# A minibinder against a tyrosine loop and its neighbouring helix in a PilZ protein

A tyrosine on a loop, just ahead of a short helix, was the most distinctive residue at this site on a PilZ domain-containing protein from an unclassified Novosphingobium. A 91-residue helical minibinder was modelled against it. Structures were predicted and binding changes judged by a computed score, with nothing measured at the bench.

Target sequence: MQPRQETRSPILWRVQVRAENGLRSFGHMIDLSAGGCCIEAEDKPPRIKSRILVRPDGLDGFAAQVQWVRGRQFGAAFDRPIYGPVLDHFVRKHAALAPYVSLGALG

Starting binder, the first baseline: MSERERRIREHLIMFLEFLRDSMESEEAYELAVRRVLEARNVREAIRAALVHFHGVGIKFEDLVEIFSEALGIPKEEMREVLREAEEEARQ

Structure prediction before any mutation:
Amino acid sequence: MQPRQETRSPILWRVQVRAENGLRSFGHMIDLSAGGCCIEAEDKPPRIKSRILVRPDGLDGFAAQVQWVRGRQFGAAFDRPIYGPVLDHFVRKHAALAPYVSLGALG
Amino acid sequence: MSERERRIREHLIMFLEFLRDSMESEEAYELAVRRVLEARNVREAIRAALVHFHGVGIKFEDLVEIFSEALGIPKEEMREVLREAEEEARQ
């Protein structure tokens, strides 16, 4: 009996995603945990199971593997869990106040 | 060694584990861990870990907040230690 789900913190944090072939793409991280994240791609998401570097604005990035793709959204699992104090800080700093993704407003 | 110092060193080791993939080698990671464990005092342990903070590109201001909160050290003291680590990393 495991009713809950991981509590997801709604966030909005612009990211660059770098594929193994060096191709860069952009999106917004909309969900973050110690073990992974959900990203809404601006364009085409990376292929499932591919390895990527997730580079949020202000950080060099996290090595990850794409776990699932659905439309423009994809989930990635980090190779190493994020150190808790770092996670807590950036979840607070990038907390989304509205569920509406603001990238349409910016661009 | 006090309980506080032990907790601080544990936090610093967890931070180094987070940086592990960004470090130049497994040997560099192991050396950093050893330096944290062998440091003579808390300030030196903090410096030993935080010279590597550029490995993930976290901004100075964010690091002050993160570690002040995590380690229970006043922000101004944390700034001093981080400046020292930044200067050491440039050598």
């Amino acid at each position: 009996m495991q009713p809950r789900q991981e509590t997801r913190s709604p966030i909005l944090w612009r990211v660059q995603v770098r594929a193994e072939n060096g191709l860069r793409s952009f999106g917004h991280m909309i969900d973050l945990s110690a073990g992974g994240c959900c990203i809404e791609a601006e364009d085409k998401p990376p292929r499932i199971k591919s390895r990527i570097l997730v580079r949020p604005d202000g950080l060099d990035g996290f090595a990850a593997q794409v776990q699932w793709v659905r439309g423009r959204q994809f989930g990635a699992a980090f190779d190493r869990p994020i150190y808790g104090p770092v996670l807590d800080h950036f979840v607070r700093k990038h907390a989304a106040l509205a569920p509406y993704v603001s990238l349409g407003a910016l661009g | 060694m006090s309980e506080r110092e032990r907790r601080i060193r544990e936090h610093l080791i967890m931070f180094l584990e987070f940086l592990r993939d960004s470090m130049e080698s497994e040997e560099a990671y192991e050396l950093a861990v050893r330096r944290v464990l062998e440091a003579r005092n808390v300030r030196e342990a903090i410096r030993a870990a935080l010279v590597h903070f550029h490995g993930v590109g976290i901004k100075f201001e964010d690091l002050v907040e993160i570690f002040s909160e995590a380690l229970g050290i006043p922000k101004e003291e944390m700034r001093e230690v981080l400046r020292e680590a930044e200067e050491e990393a440039r050598q």

In the starting model the tyrosine, target Y83, was surrounded by binder H11, M14, F15 and F18 from helix 1 and F67 from helix 4. Farther along helix 1, R20 and D21 met target R80. Binder helix 4 lay along the target helix carrying P85, V86, H89, F90 and K93, while binder V56 and I58 reached the target loop at L59 and D60.

## Helices 1 and 4 across the site

The first variant, F18V+D21Y+D62G+A70F, sent computed binding far down, and the binder could no longer be placed reliably. In the baseline, F18 had rested against target F62, I82, Y83 and V86, D21 and D62 had paired with target R80 and K93, and A70 had touched target P85. Shrinking the ring, removing the acids or crowding the proline could each have contributed.

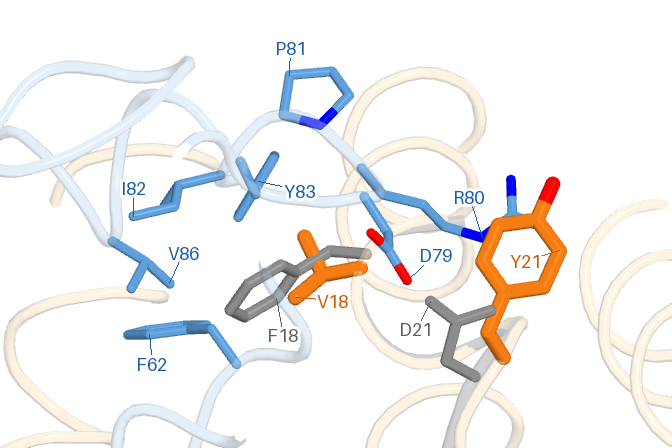
F18V and D21Y laid onto the earlier pose near target F62, R80, I82, Y83 and V86, with old side chains gray, new ones orange and target residues blue. In every panel, a dashed line is a polar contact in that particular model; only those that persist from model to model count as bonds in the text.

With D21S alone, computed binding stayed about level, and the baseline was kept. Serine only grazed target R80 where aspartate had formed a salt bridge, and binder R20 also lost its packing against that arginine. The ion pair apparently contributed little here.

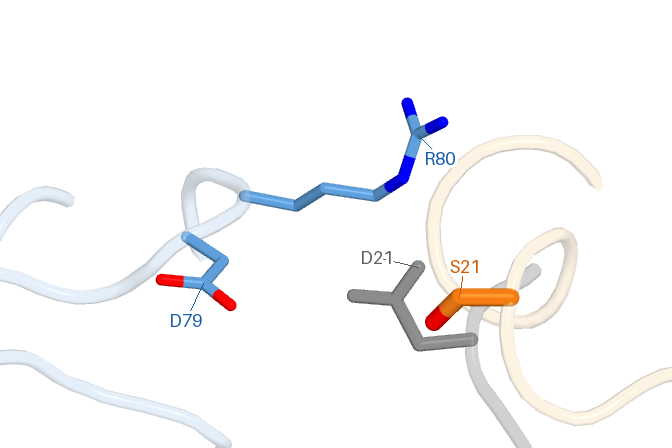
D21S beside target D79 and R80.

E17D+R20N+D62N+F67M was far inferior by the score and gave no dependable pose. Binder E17 and R20 had been near target R80, and F67 had leaned on target Y83. D62 had the most to lose, with a hydrogen bond to target H89 as well as its salt bridge, but this variant could not single it out.

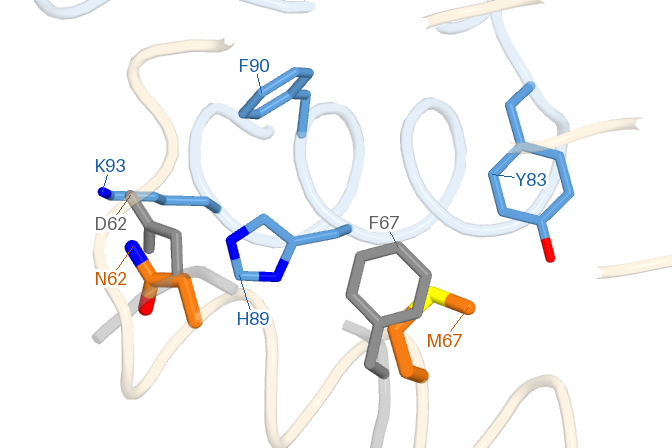
D62N and F67M with target Y83, H89, F90 and K93.

For M14F+D21Y+G57R+I66H, computed binding also went down steeply, leaving the placement uncertain. Binder M14 had touched target Y83, G57 had skirted the target loop from G58 to D60, and I66 had covered target P85, V86 and H89. A polar imidazole may suit that largely nonpolar patch poorly, though the other replacements could share the blame.

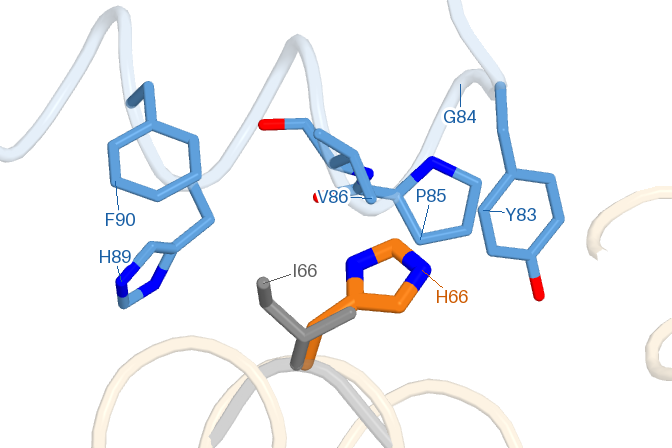
I66H laid onto the earlier pose, facing target P85, V86, H89 and F90.

## Helix 1 along the tyrosine loop

H11E was superior by the score and became the baseline. Histidine had made hydrogen bonds to target Y83, including one involving the backbone, and glutamate made the same kinds. A flexible carboxylate may be the better acceptor in that spot, but the contacts alone did not explain the gain.

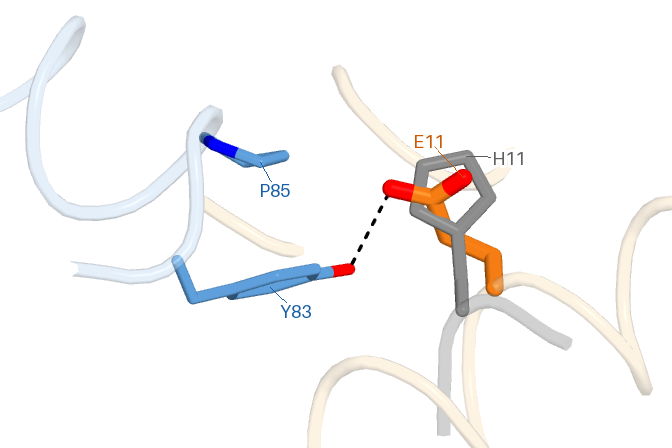
H11E next to target Y83 and P85.

On that background, E17F+F18L+G57E+D62S drove computed binding far down, and no trustworthy pose emerged. Leucine offered less surface than phenylalanine to the hydrophobic patch around target I82 and V86, while serine had no charge for target K93. The new glutamate at 57 might also have been repelled by target D60. These effects could not be separated.

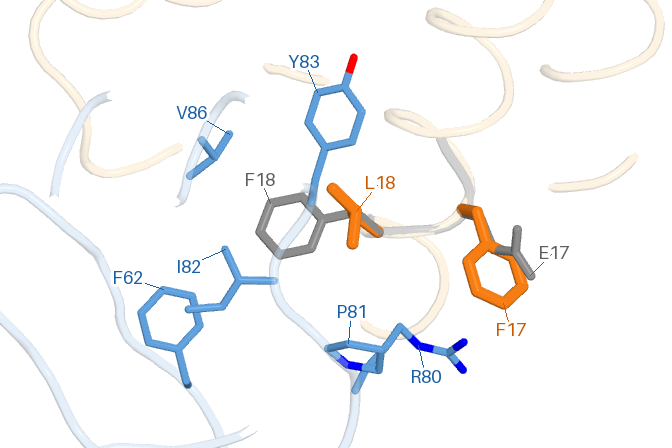
F18L and E17F laid onto the earlier pose near target F62, R80, I82, Y83 and V86.

## Helix 4 against the target helix and the tyrosine

The single replacement D62N was far inferior by the score. Aspartate had hydrogen-bonded to target H89, packed against H89 and F90, and formed a salt bridge with K93. Asparagine made only glancing contact with target G58, L59, H89 and K93. Because the two side chains are nearly the same size, the charged carboxylate was probably what held this region together. Its loss may also have hurt the three earlier variants that replaced D62.

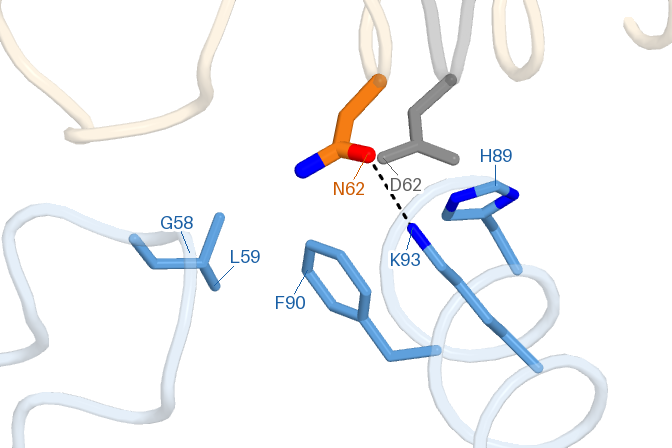
D62N among target G58, L59, H89, F90 and K93.

F67L left computed binding essentially unchanged and was not carried forward. Leucine made no lasting contact with target Y83, and binder I58 lost its packing on target F90. With helix 1 also holding the tyrosine, the ring at 67 seemed dispensable.

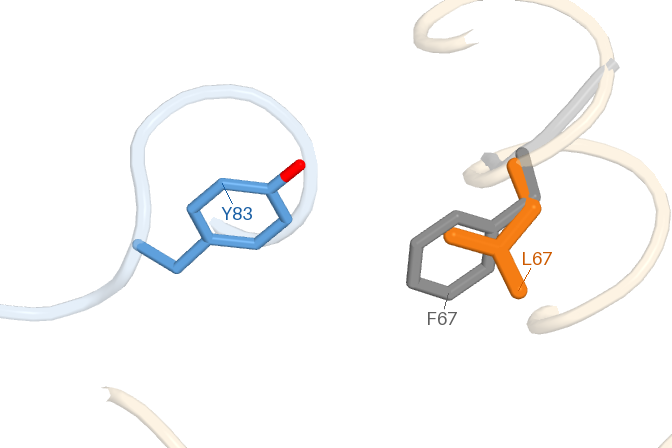
F67L beside target Y83.

With F67W+E69T, computed binding went down. Tryptophan, despite its size, only brushed target Y83, and threonine gave up the salt bridge that E69 made with target R92 in this baseline. Either an awkward fit of the indole or the lost charge could have been responsible.

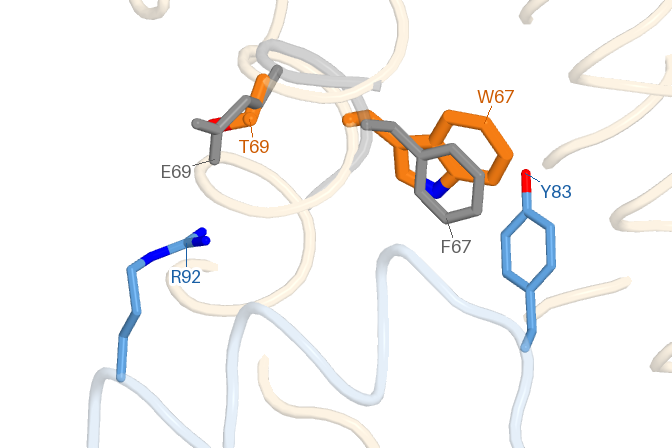
F67W and E69T with target Y83 and R92.

E69Q was on a par with the baseline by the score, and the baseline stood. Glutamine scarcely reached target R92, so this salt bridge too could be lost at little cost. That shifted suspicion in the preceding variant toward tryptophan, although threonine, a poorer helix former than glutamine, was not cleared.

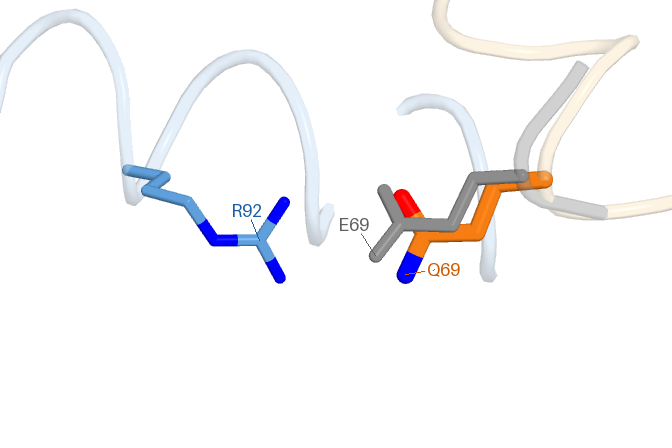
E69Q opposite target R92.

## The hydrophobic patch and its borders

F15D+E17D brought computed binding down sharply, with no reliable placement of the binder. F15 had packed against target Y83, whereas E17 had only skimmed target R80. Putting a charge where a ring had sheltered the tyrosine was the likelier cause, though F15D was not tested alone.

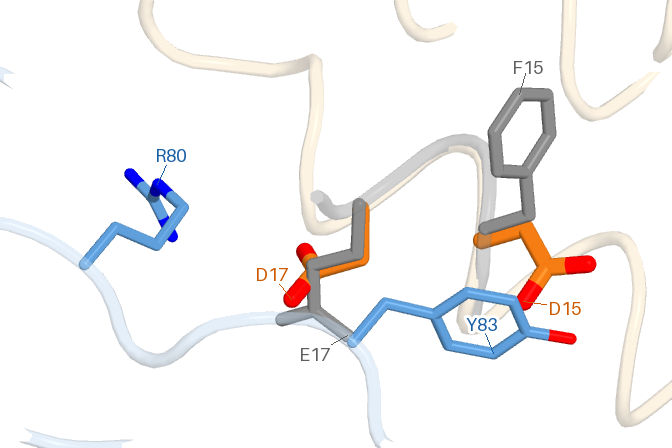
F15D and E17D laid onto the earlier pose near target R80 and Y83.

With E17D+F18W+E24P+K59P, computed binding went up, and all four replacements entered the baseline. Tryptophan met the same target residues as phenylalanine, F62, I82, Y83 and V86, and may have filled that patch more completely, although binder M14 lost its contact with Y83. D17 and P24 had no persistent target contact, and P59 lightly touched target G58 and L59. Both prolines lay in binder loops and might have stiffened them, so the gain could not be assigned to tryptophan alone. The tolerance of E17D here supported the suspicion of F15D.

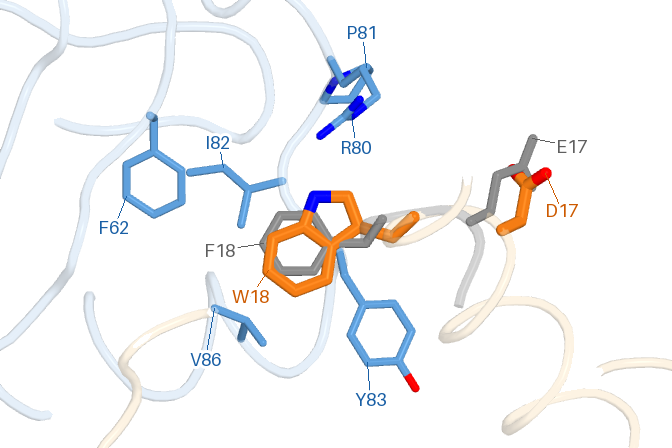
F18W and E17D with target F62, R80, I82, Y83 and V86.

I58L+I66K+E69M+A70V proved far inferior by the score, and its pose was unresolved. Binder I58 had lain against target L59, V86 and F90, while I66 and A70 had covered target P85. Lysine at 66 would bring a charge into this nonpolar seam, a plausible source of trouble. Reshaping positions 58 and 70 and removing the acid opposite target R92 may have added to it.

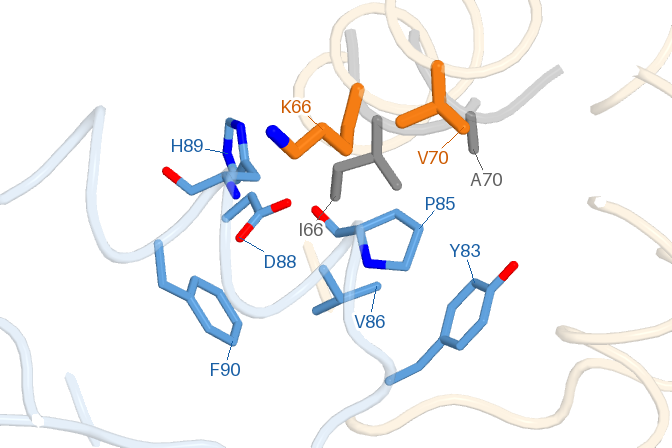
I66K and A70V with target Y83, P85, V86, H89 and F90.

After W18I+G57N, computed binding fell a long way. Isoleucine made only faint contact with target P81 and Y83 in place of the indole's broad packing. The binder shifted, losing the packing of E11 on target Y83 and the salt bridge from D21 to target R80. N57 gained a hydrogen bond to target D60, which evidently did not compensate. Every variant with an aliphatic residue at 18 had now fared badly, suggesting a need for a large ring, although each carried other replacements.

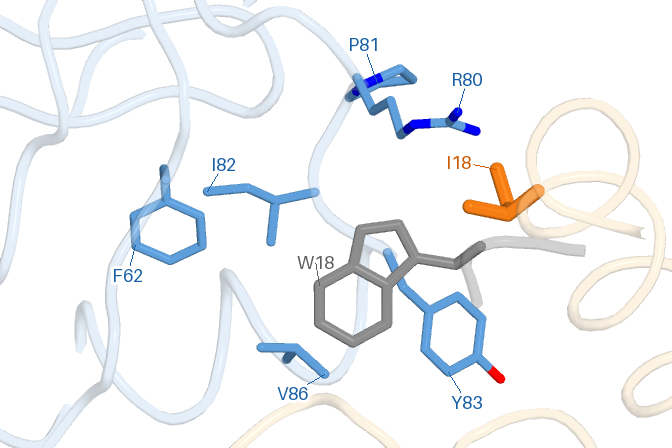
W18I with target F62, P81, I82, Y83 and V86.

The variant E11Q+I66L+E69H+A70E was much inferior by the score. Q11 lost the hold that glutamate had on target Y83, and L66 kept target V86 and H89 but let go of P85. H69 hydrogen-bonded to target R92 and E70 still touched P85, yet the pose moved, taking binder I58 off target L59 and F90 and breaking the pairing of D21 with target R80. Contacts at the rim apparently could not make up for a looser centre.

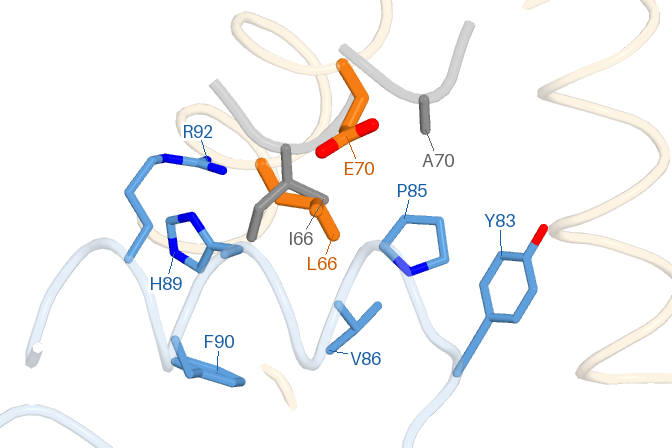
I66L and A70E with target P85, V86, H89 and R92.

## Behind the contact face

L19I+E30R raised computed binding and became the baseline. Neither position, in binder helices 1 and 2 respectively, made a stable target contact before or after. Elsewhere, binder E11 regained a backbone hydrogen bond to target Y83, G57 formed a main-chain hydrogen bond with target D60, and I58 lost its packing on target L59. A small adjustment within the binder's fold was one possible reason, but direct contacts did not explain the result.

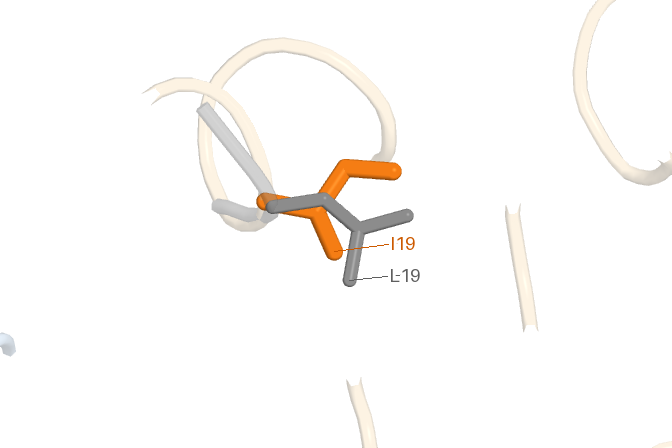
L19I in the binder, with no target residue close enough to be drawn.

## The whole interface

This last baseline was the best design of the run, far superior to the start by the score and with a confidently predicted interface. It carried H11E+E17D+F18W+L19I+E24P+E30R+K59P.

Final binder: MSERERRIREELIMFLDWIRDSMPSEEAYRLAVRRVLEARNVREAIRAALVHFHGVGIPFEDLVEIFSEALGIPKEEMREVLREAEEEARQ

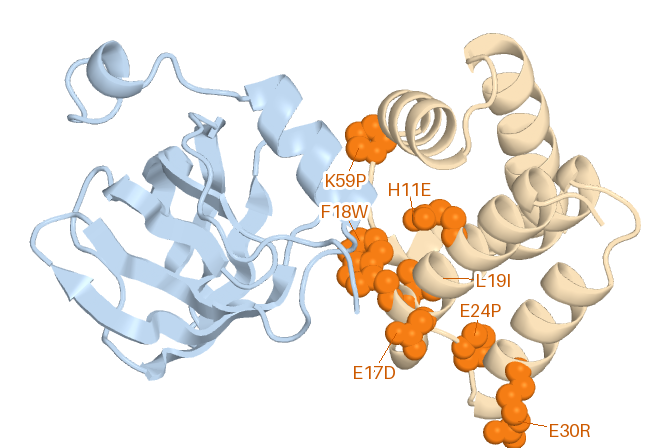
The final complex, with the target pale blue, the binder pale orange and side chains that differ from the start as orange spheres.

In the final model, binder E11, F15, W18 and F67 surrounded target Y83. W18 also packed against target I82 and V86 and hydrogen-bonded to the backbone of P81, which a phenylalanine side chain cannot do. Binder D17 now joined D21 in pairing with target R80, and D62 kept its hold on target H89, F90 and K93.

The predictions favored a hydrophobic centre flanked by two binder carboxylates. Single replacements gave the clearest evidence for those acids: aspartate at 62, facing target H89 and K93, and glutamate at 11, hydrogen-bonding to target Y83. Combined replacements suggested a large aromatic at 18, phenylalanine at 15, isoleucines at 58 and 66 against the target helix, glycine at 57 and a small residue at 70. The salt bridges from binder 21 and 69 and the ring at 67 could each be given up with little predicted cost. The changes to avoid were neutralizing position 62 and, less certainly, shrinking 18, enlarging 67, or putting polar or charged side chains at 15 and 66.